# Side-chain replacements in a minibinder against acylphosphatase

The target was an acylphosphatase from Bacteroidota.

Target sequence: MGLKVHYRIHVTGMVQGVGFRWSIAIEAWKRGITGYVKNISDGSVVIEAEGAREPLEEFAAWCRHGPGTWLVDNARVTEGPLAGYREFRIER

Starting binder sequence: SHPYTNLSKLELKKAVLKSAKKMAASDSEEEIDRLNEKVKKLVKAYIINHGGGNAAHEIGAYLLIKTENLSEETADEIFNHFMKALREVAAELQ

Computed backbone of the complex, before any changes:
Amino acid sequence: MGLKVHYRIHVTGMVQGVGFRWSIAIEAWKRGITGYVKNISDGSVVIEAEGAREPLEEFAAWCRHGPGTWLVDNARVTEGPLAGYREFRIER
Amino acid sequence: SHPYTNLSKLELKKAVLKSAKKMAASDSEEEIDRLNEKVKKLVKAYIINHGGGNAAHEIGAYLLIKTENLSEETADEIFNHFMKALREVAAELQ
């Protein structure tokens, strides 16, 4: 089992809705991913996600497509330092 | 024993919503903790009677519809309470 890694996922498009954030949170929970999802004032969504690399890569790929009702234009992934999240939350 | 296992899917989802709404409106840590234990029992009953595979999606979808007229802040808080309880139940059942 590899070390935990941290991905910042910055999602742009028509993505600021309660259903989108909730779908992300449910998907993260299913994959054992901790962190948070947050609306940004510019209309984008940021996800800070921690977990094993393979599940995290799969989660990031899932975010690029989004739930079927949301229009994702881009999902940029950057790796960063661990923060030690204990759960996945929806933040403000 | 497994409380609430005689309730239907709809009754369980309604009870989860009611309790999570009270948690979101509460300033009392003691009340929030008590209500969290109730939500866990309701979620566990849902999983026992109807399977765990889609519990998050099915209950989550119900909450989404029933909170559409609330502020996003309140709706998200309700959802966070539900998901915390779901995570704790999943850990207990493993």

All structures were predicted, and every binding outcome was computed from them rather than measured.

## Trial 1: K84→R

Binder K84, on helix 4, only grazed target E87. The binder with K84→R was predicted to be a comparable hit to the starting design, which remained the incumbent. Arginine also just brushed target E87, so exchanging one positive side chain for another apparently added little here.

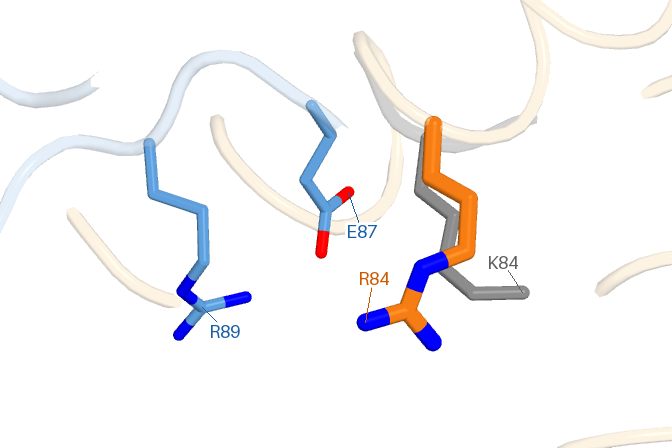
Binder K84→R beside target E87 and R89, with the old side chain gray, the new one orange and target residues blue. The close-ups each come from a single predicted structure, whose polar contacts are dashed; the text follows the consensus of the predictions, so the two can differ.

## Trial 2: G52→A

Binder G52, on helix 3, had no lasting contact with the target. Once G52→A was made, the binder was expected to grip more tightly than the incumbent, and the replacement was carried forward. The new methyl group lightly touched target W29. That touch may have helped, as may alanine's greater tendency to form a helix.

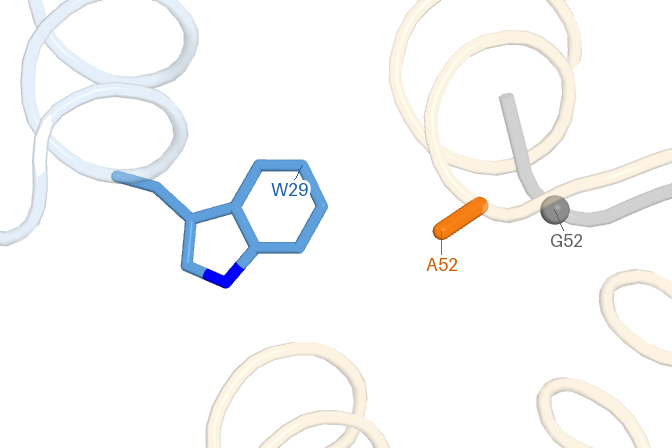
Binder G52→A beside target W29.

## Trial 3: G53→V and K84→R

Neither binder G53, on helix 3, nor K84 held a consistent target contact in the incumbent. This variant's predicted binding was far stronger, and it became the incumbent with both replacements.

V53 grazed target W29, while R84 formed a salt bridge with target E87 despite lying near the positive target R89. Binder A52 now rested against target W29, and binder N80 gained packing against target I90. Valine may have steadied helix 3 by displacing a flexible glycine. K84→R alone had made little difference, but on another background and without this bridge, so the credit could not be divided.

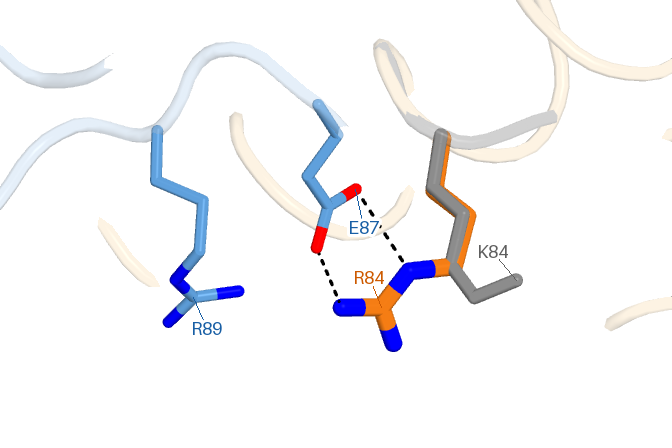
Binder K84→R with target E87 and R89.

## Trial 4: A56→M, E73→Y, M83→W and L86→M

Binder A56, M83 and L86 all lay against target W29, with M83 also reaching target I26. Binder E73 formed a salt bridge with target R92. Per the model, binding after these replacements moved sharply downward. No reliable bound arrangement emerged. Larger side chains may have crowded target W29, and tyrosine removed a complementary charge, but no single cause was isolated.

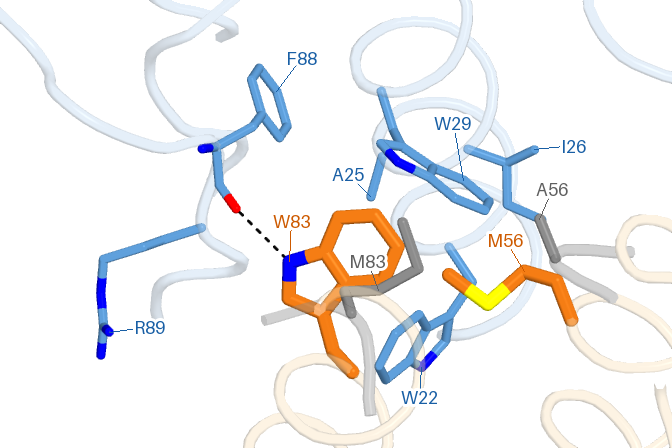
Binder M83→W and A56→M among target residues including W22, I26 and W29.

## Trial 5: L86→F

Binder L86, on helix 4, leaned on target W29. The binder with L86→F was a weaker predicted hit than the incumbent. Phenylalanine still met target W29, binder V53 settled against that same ring, and binder R87 gained a hydrogen bond to the backbone of target F88. These contacts did not explain the decline, though a rigid ring may have fitted less comfortably than leucine.

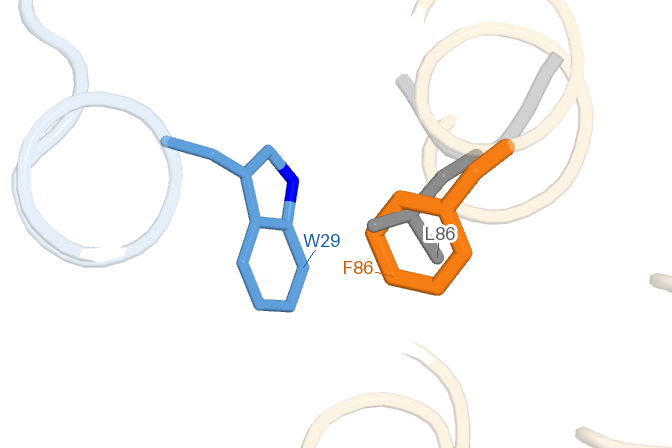
Binder L86→F beside target W29.

## Trial 6: L63→K and N80→T

Binder L63, on helix 3, covered target W22. Binder N80, on helix 4, touched target R89 and I90 and hydrogen-bonded to the latter's backbone. With both replacements made, the modelled grip was far looser than the incumbent's, and the binder could not be placed with confidence. Lysine put a charge at a hydrophobic contact, and threonine may have been too short for the backbone bond; either could have been responsible.

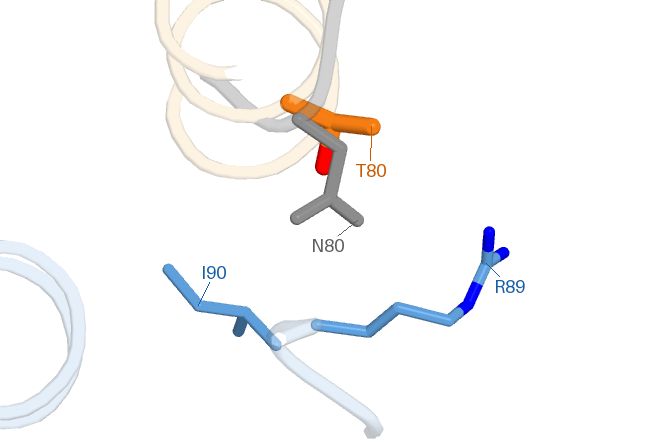
Binder N80→T with target R89 and I90.

## Trial 7: A52→L, D76→S, R87→Q and A90→P

Binder A52 rested on target W29, which binder A90 only skimmed. On helix 4, binder D76 made a salt bridge with target R21 and a hydrogen bond to target W22, while binder R87 paired with target E87. This variant's computed binding was far weaker than the incumbent's.

L52 still met target W29, but P90 had no stable contact. S76 kept only its packing against target I90, and Q87 traded the salt bridge for a hydrogen bond to the backbone of target R86. Binder E72 and F79 lost their packing against target V18 and A25, respectively. The missing charge pairs and a helix-breaking proline were both plausible causes.

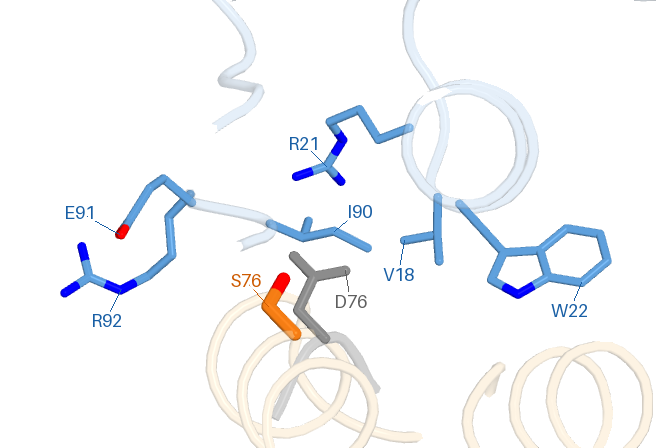
Binder D76→S among target residues including R21, W22 and I90.

## Trial 8: H57→S

Binder H57, on helix 3, hydrogen-bonded to target K30. In the model, binding after H57→S fell far below the incumbent's. Serine scarcely reached target K30, and binder E72 slipped off target V18. Serine was perhaps too small to support this part of the interface, letting the binder shift.

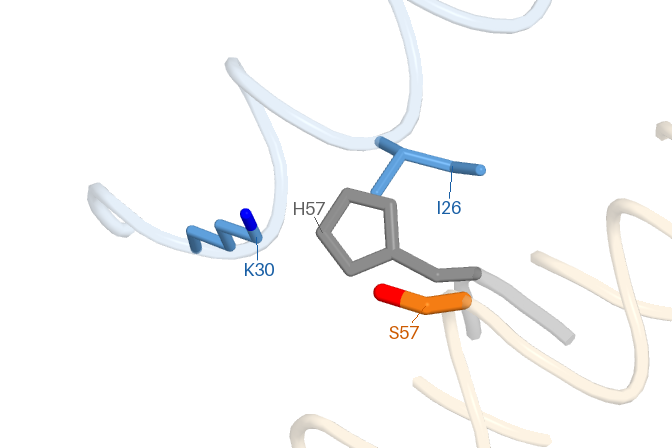
Binder H57→S with target I26 and K30.

## Trial 9: L64→R and R84→K

Binder L64, on helix 3, lay across target V18, G19 and W22, and binder R84 paired with target E87. The binder with both replacements was predicted to be a weaker hit than the incumbent. R64 retained target V18 and W22 but not G19, K84 made no salt bridge, and binder E72 left target V18. The cost may have come from charge on a nonpolar patch, the lost bridge, or both.

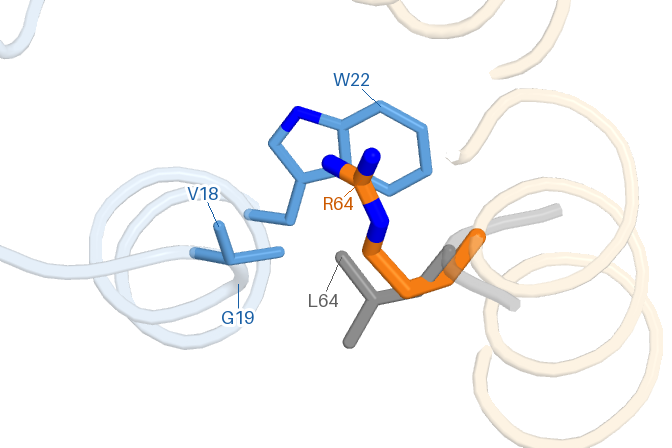
Binder L64→R with target V18, G19 and W22.

## Trial 10: A52→G, L64→F, E72→R and R87→M

Binder A52 sat against target W29, and L64 against target V18, G19 and W22. On helix 4, binder E72 and R87 formed salt bridges with target R21 and E87, respectively. Once these replacements were made, the expected grip was much looser than the incumbent's.

F64 kept leucine's partners, whereas G52 hardly reached target W29. R72 brought a positive charge close to target R21, and M87 lay against target W29 and E87 without a charge to offer. Losing both bridges, with repulsion replacing one, probably contributed.

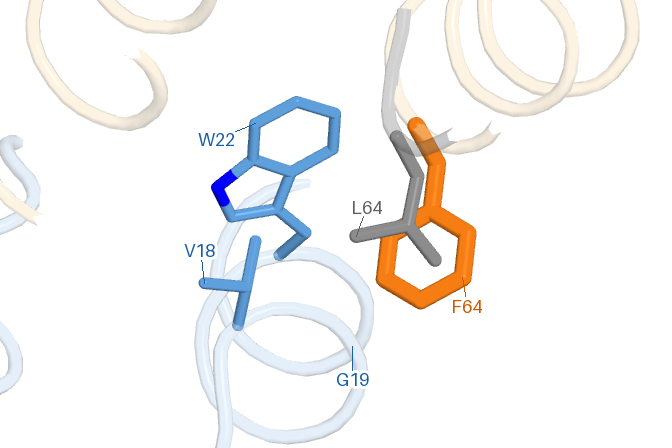
Binder L64→F with target V18, G19 and W22.

## Trial 11: D76→T and L86→A

Binder D76 engaged target R21, W22 and I90, while binder L86 met target W29. Predicted binding of this variant was far weaker than the incumbent's, and the complex was too uncertain for contacts to be read. Threonine lacked the charge to pair with target R21, and alanine offered target W29 less surface, so both were possible causes.

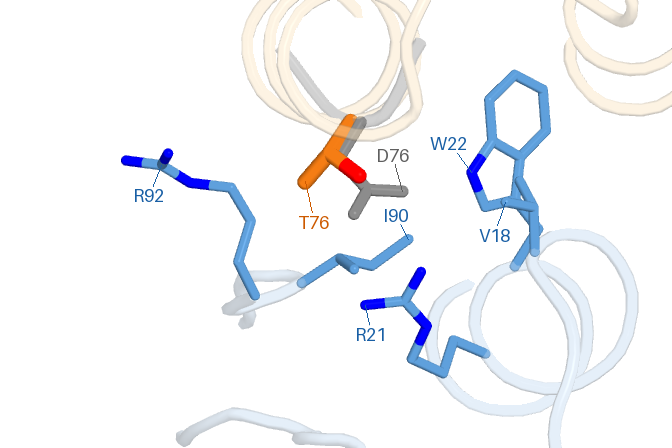
Binder D76→T among target residues including R21, W22 and I90.

## Trial 12: L86→W and R87→P

These neighbors on binder helix 4 had different partners: target W29 for L86 and target E87 for R87. Per the model, binding after the two replacements dropped steeply. Both new residues pressed against target W29, but binder A52 lost its packing there and the salt bridge from position 87 vanished. A new bridge between binder E77 and target R89 evidently did not compensate. Tryptophan's bulk or proline's distortion of the helix may have added to the loss.

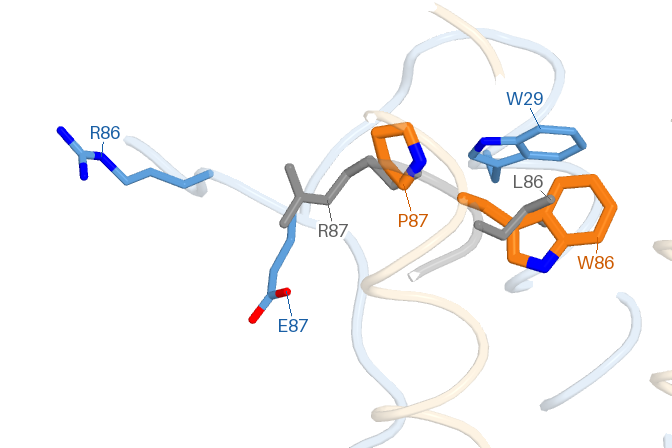
Binder R87→P and L86→W with target W29, R86 and E87.

## Trial 13: F79→R

Binder F79, on helix 4, nestled among target W22, A25, I26 and I90. The binder with F79→R was a far weaker predicted hit than the incumbent, and no dependable complex was obtained. Those nonpolar surroundings probably could not repay the cost of stripping water from a charged arginine.

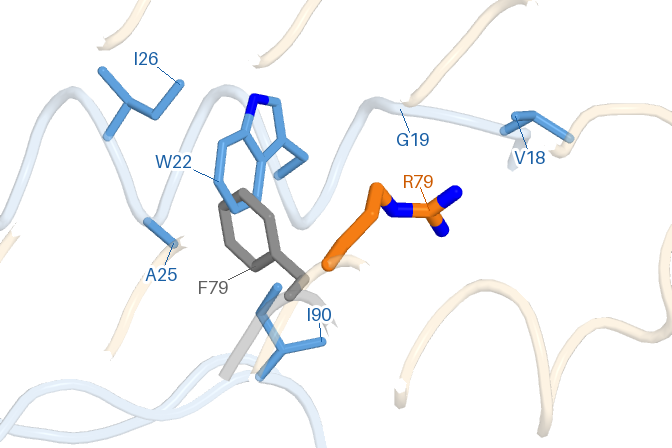
Binder F79→R among target residues including W22, A25, I26 and I90.

## Trial 14: H57→K, G60→A, E68→A and V89→A

On helix 3, binder H57 hydrogen-bonded to target K30 and G60 grazed target W22. Binder E68, in a loop, and V89, on helix 4, had no regular target partners. With these replacements made, the binder was predicted to grip more tightly than the incumbent, and all four were carried forward.

A60 lightly touched target W22 and I26, while A68 and A89 still lacked partners. K57 gave up the hydrogen bond and sat near the like charge of target K30, so the contacts did not readily explain the gain. A60 may have stiffened the helix or filled a small gap, and lysine may have supplied length that serine lacked, but neither was tested alone.

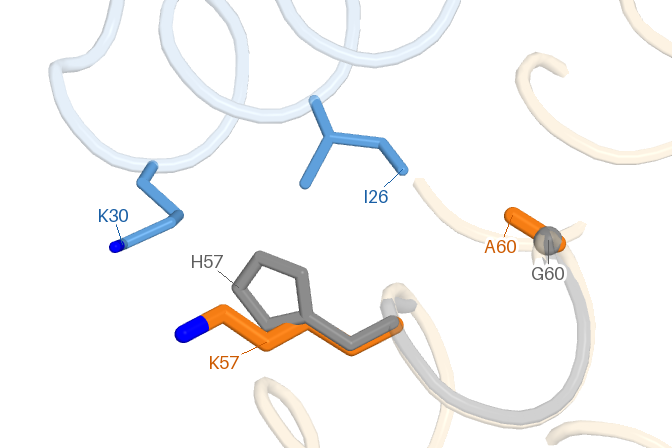
Binder H57→K and G60→A with target I26 and K30.

## Trial 15: L63→W, E73→Y, F79→W and L86→W

Binder L63 touched target W22, E73 paired with target R92, F79 lay among target W22, A25, I26 and I90, and L86 met target W29. This variant's computed binding was far weaker than the new incumbent's, with no trustworthy placement on the target. Several larger rings at once probably overfilled the interface, and the lost negative charge may also have mattered.

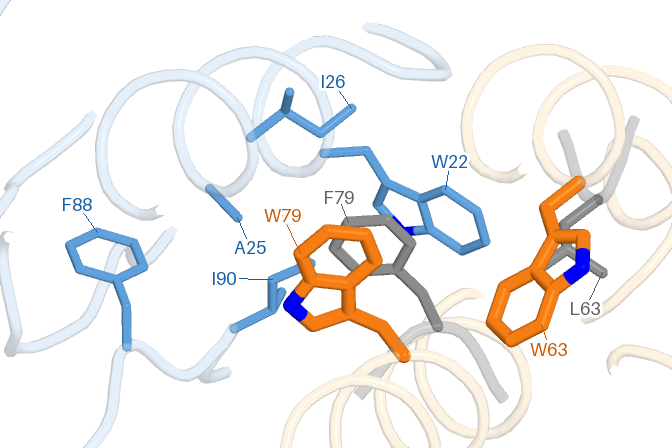
Binder F79→W and L63→W among target residues including W22, I26 and I90.

## Trial 16: A75→L

Binder A75, on helix 4, made only glancing contact with target W22. Modelled binding after A75→L moved far below the incumbent's. Leucine did pack against target W22, but binder D76 lost its hydrogen bond to that residue and binder E72 came off target V18. The extra bulk seemed to win one contact by displacing more useful ones.

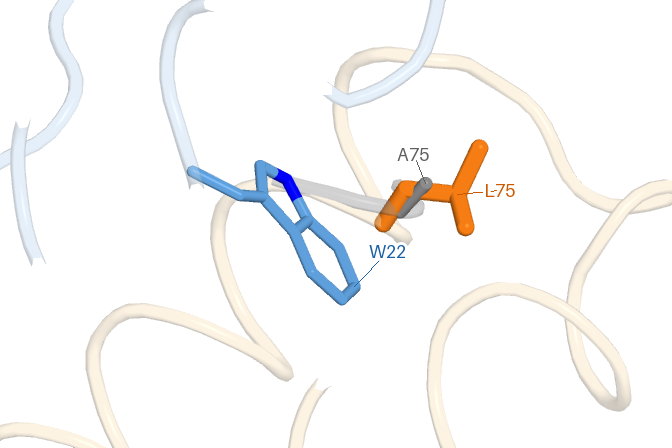
Binder A75→L beside target W22.

## Trial 17: E29→K and I32→R

Binder E29 and I32, on helix 2, had no persistent target contacts. The binder with both replacements was predicted to be a comparable hit to the incumbent, which stayed in place. Neither new side chain engaged the target, probably explaining the indifference. Binder D76 gained a salt bridge with target R92, without evident benefit.

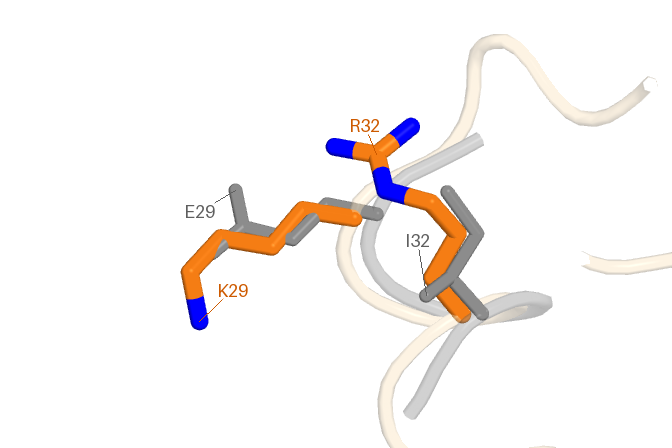
Binder E29→K and I32→R, with no target residue near enough to draw.

## Trial 18: V53→Y

Binder V53, on helix 3, brushed target W29. Once V53→Y was made, the expected grip was looser than the incumbent's. Tyrosine lay against target I26 and K30 and hydrogen-bonded to target E27. Binder R87 also reached target W29, and binder K57 no longer sat near the charge of target K30. These seemingly favorable changes left the decline unexplained.

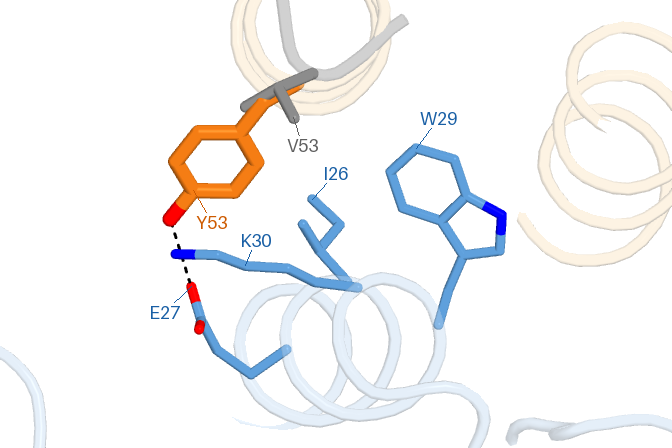
Binder V53→Y with target I26, E27, W29 and K30.

## The best design and what this target wants

The best design came from trial 14 and carried G52→A, G53→V, H57→K, G60→A, E68→A, K84→R and V89→A. Its interface was confidently modelled, and its predicted binding was far stronger than the starting design's.

Final binder sequence: SHPYTNLSKLELKKAVLKSAKKMAASDSEEEIDRLNEKVKKLVKAYIINHGAVNAAKEIAAYLLIKTANLSEETADEIFNHFMRALREAAAELQ

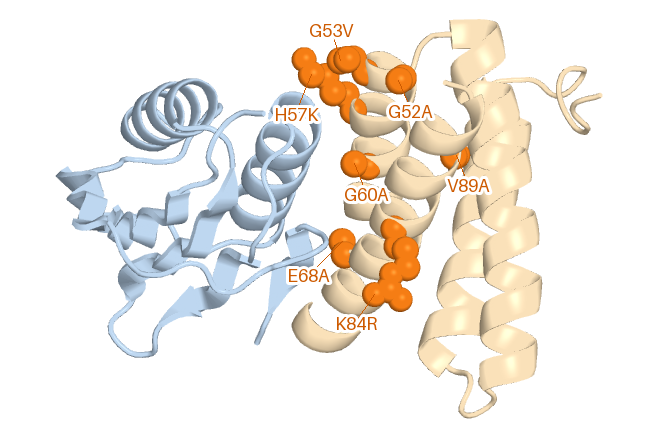
The whole final complex, with the target pale blue, the binder pale orange and side chains that differ from the start as orange spheres.

The predictions favored a closely fitted hydrophobic face on binder helices 3 and 4. Binder F79 sat among target W22, A25, I26 and I90, binder L63 and L64 covered target W22, and binder A52, A56, M83 and L86 gathered around target W29.

Around that face, they favored complementary charges: acidic binder E72 and D76 for target R21, binder E73 for target R92, and basic binder R84 and R87 for target E87. Binder N80 added a hydrogen bond to the backbone of target I90. Most of these positions changed only in combination, so their individual worth remained uncertain.

Predicted gains accompanied alanine or valine in place of helix 3 glycines, though only G52→A was isolated. The predictions argued against arginine at binder position 79, serine at 57, and larger side chains such as tyrosine at 53, leucine at 75 or phenylalanine at 86. They also disfavored combinations that removed salt bridges or put proline in helix 4.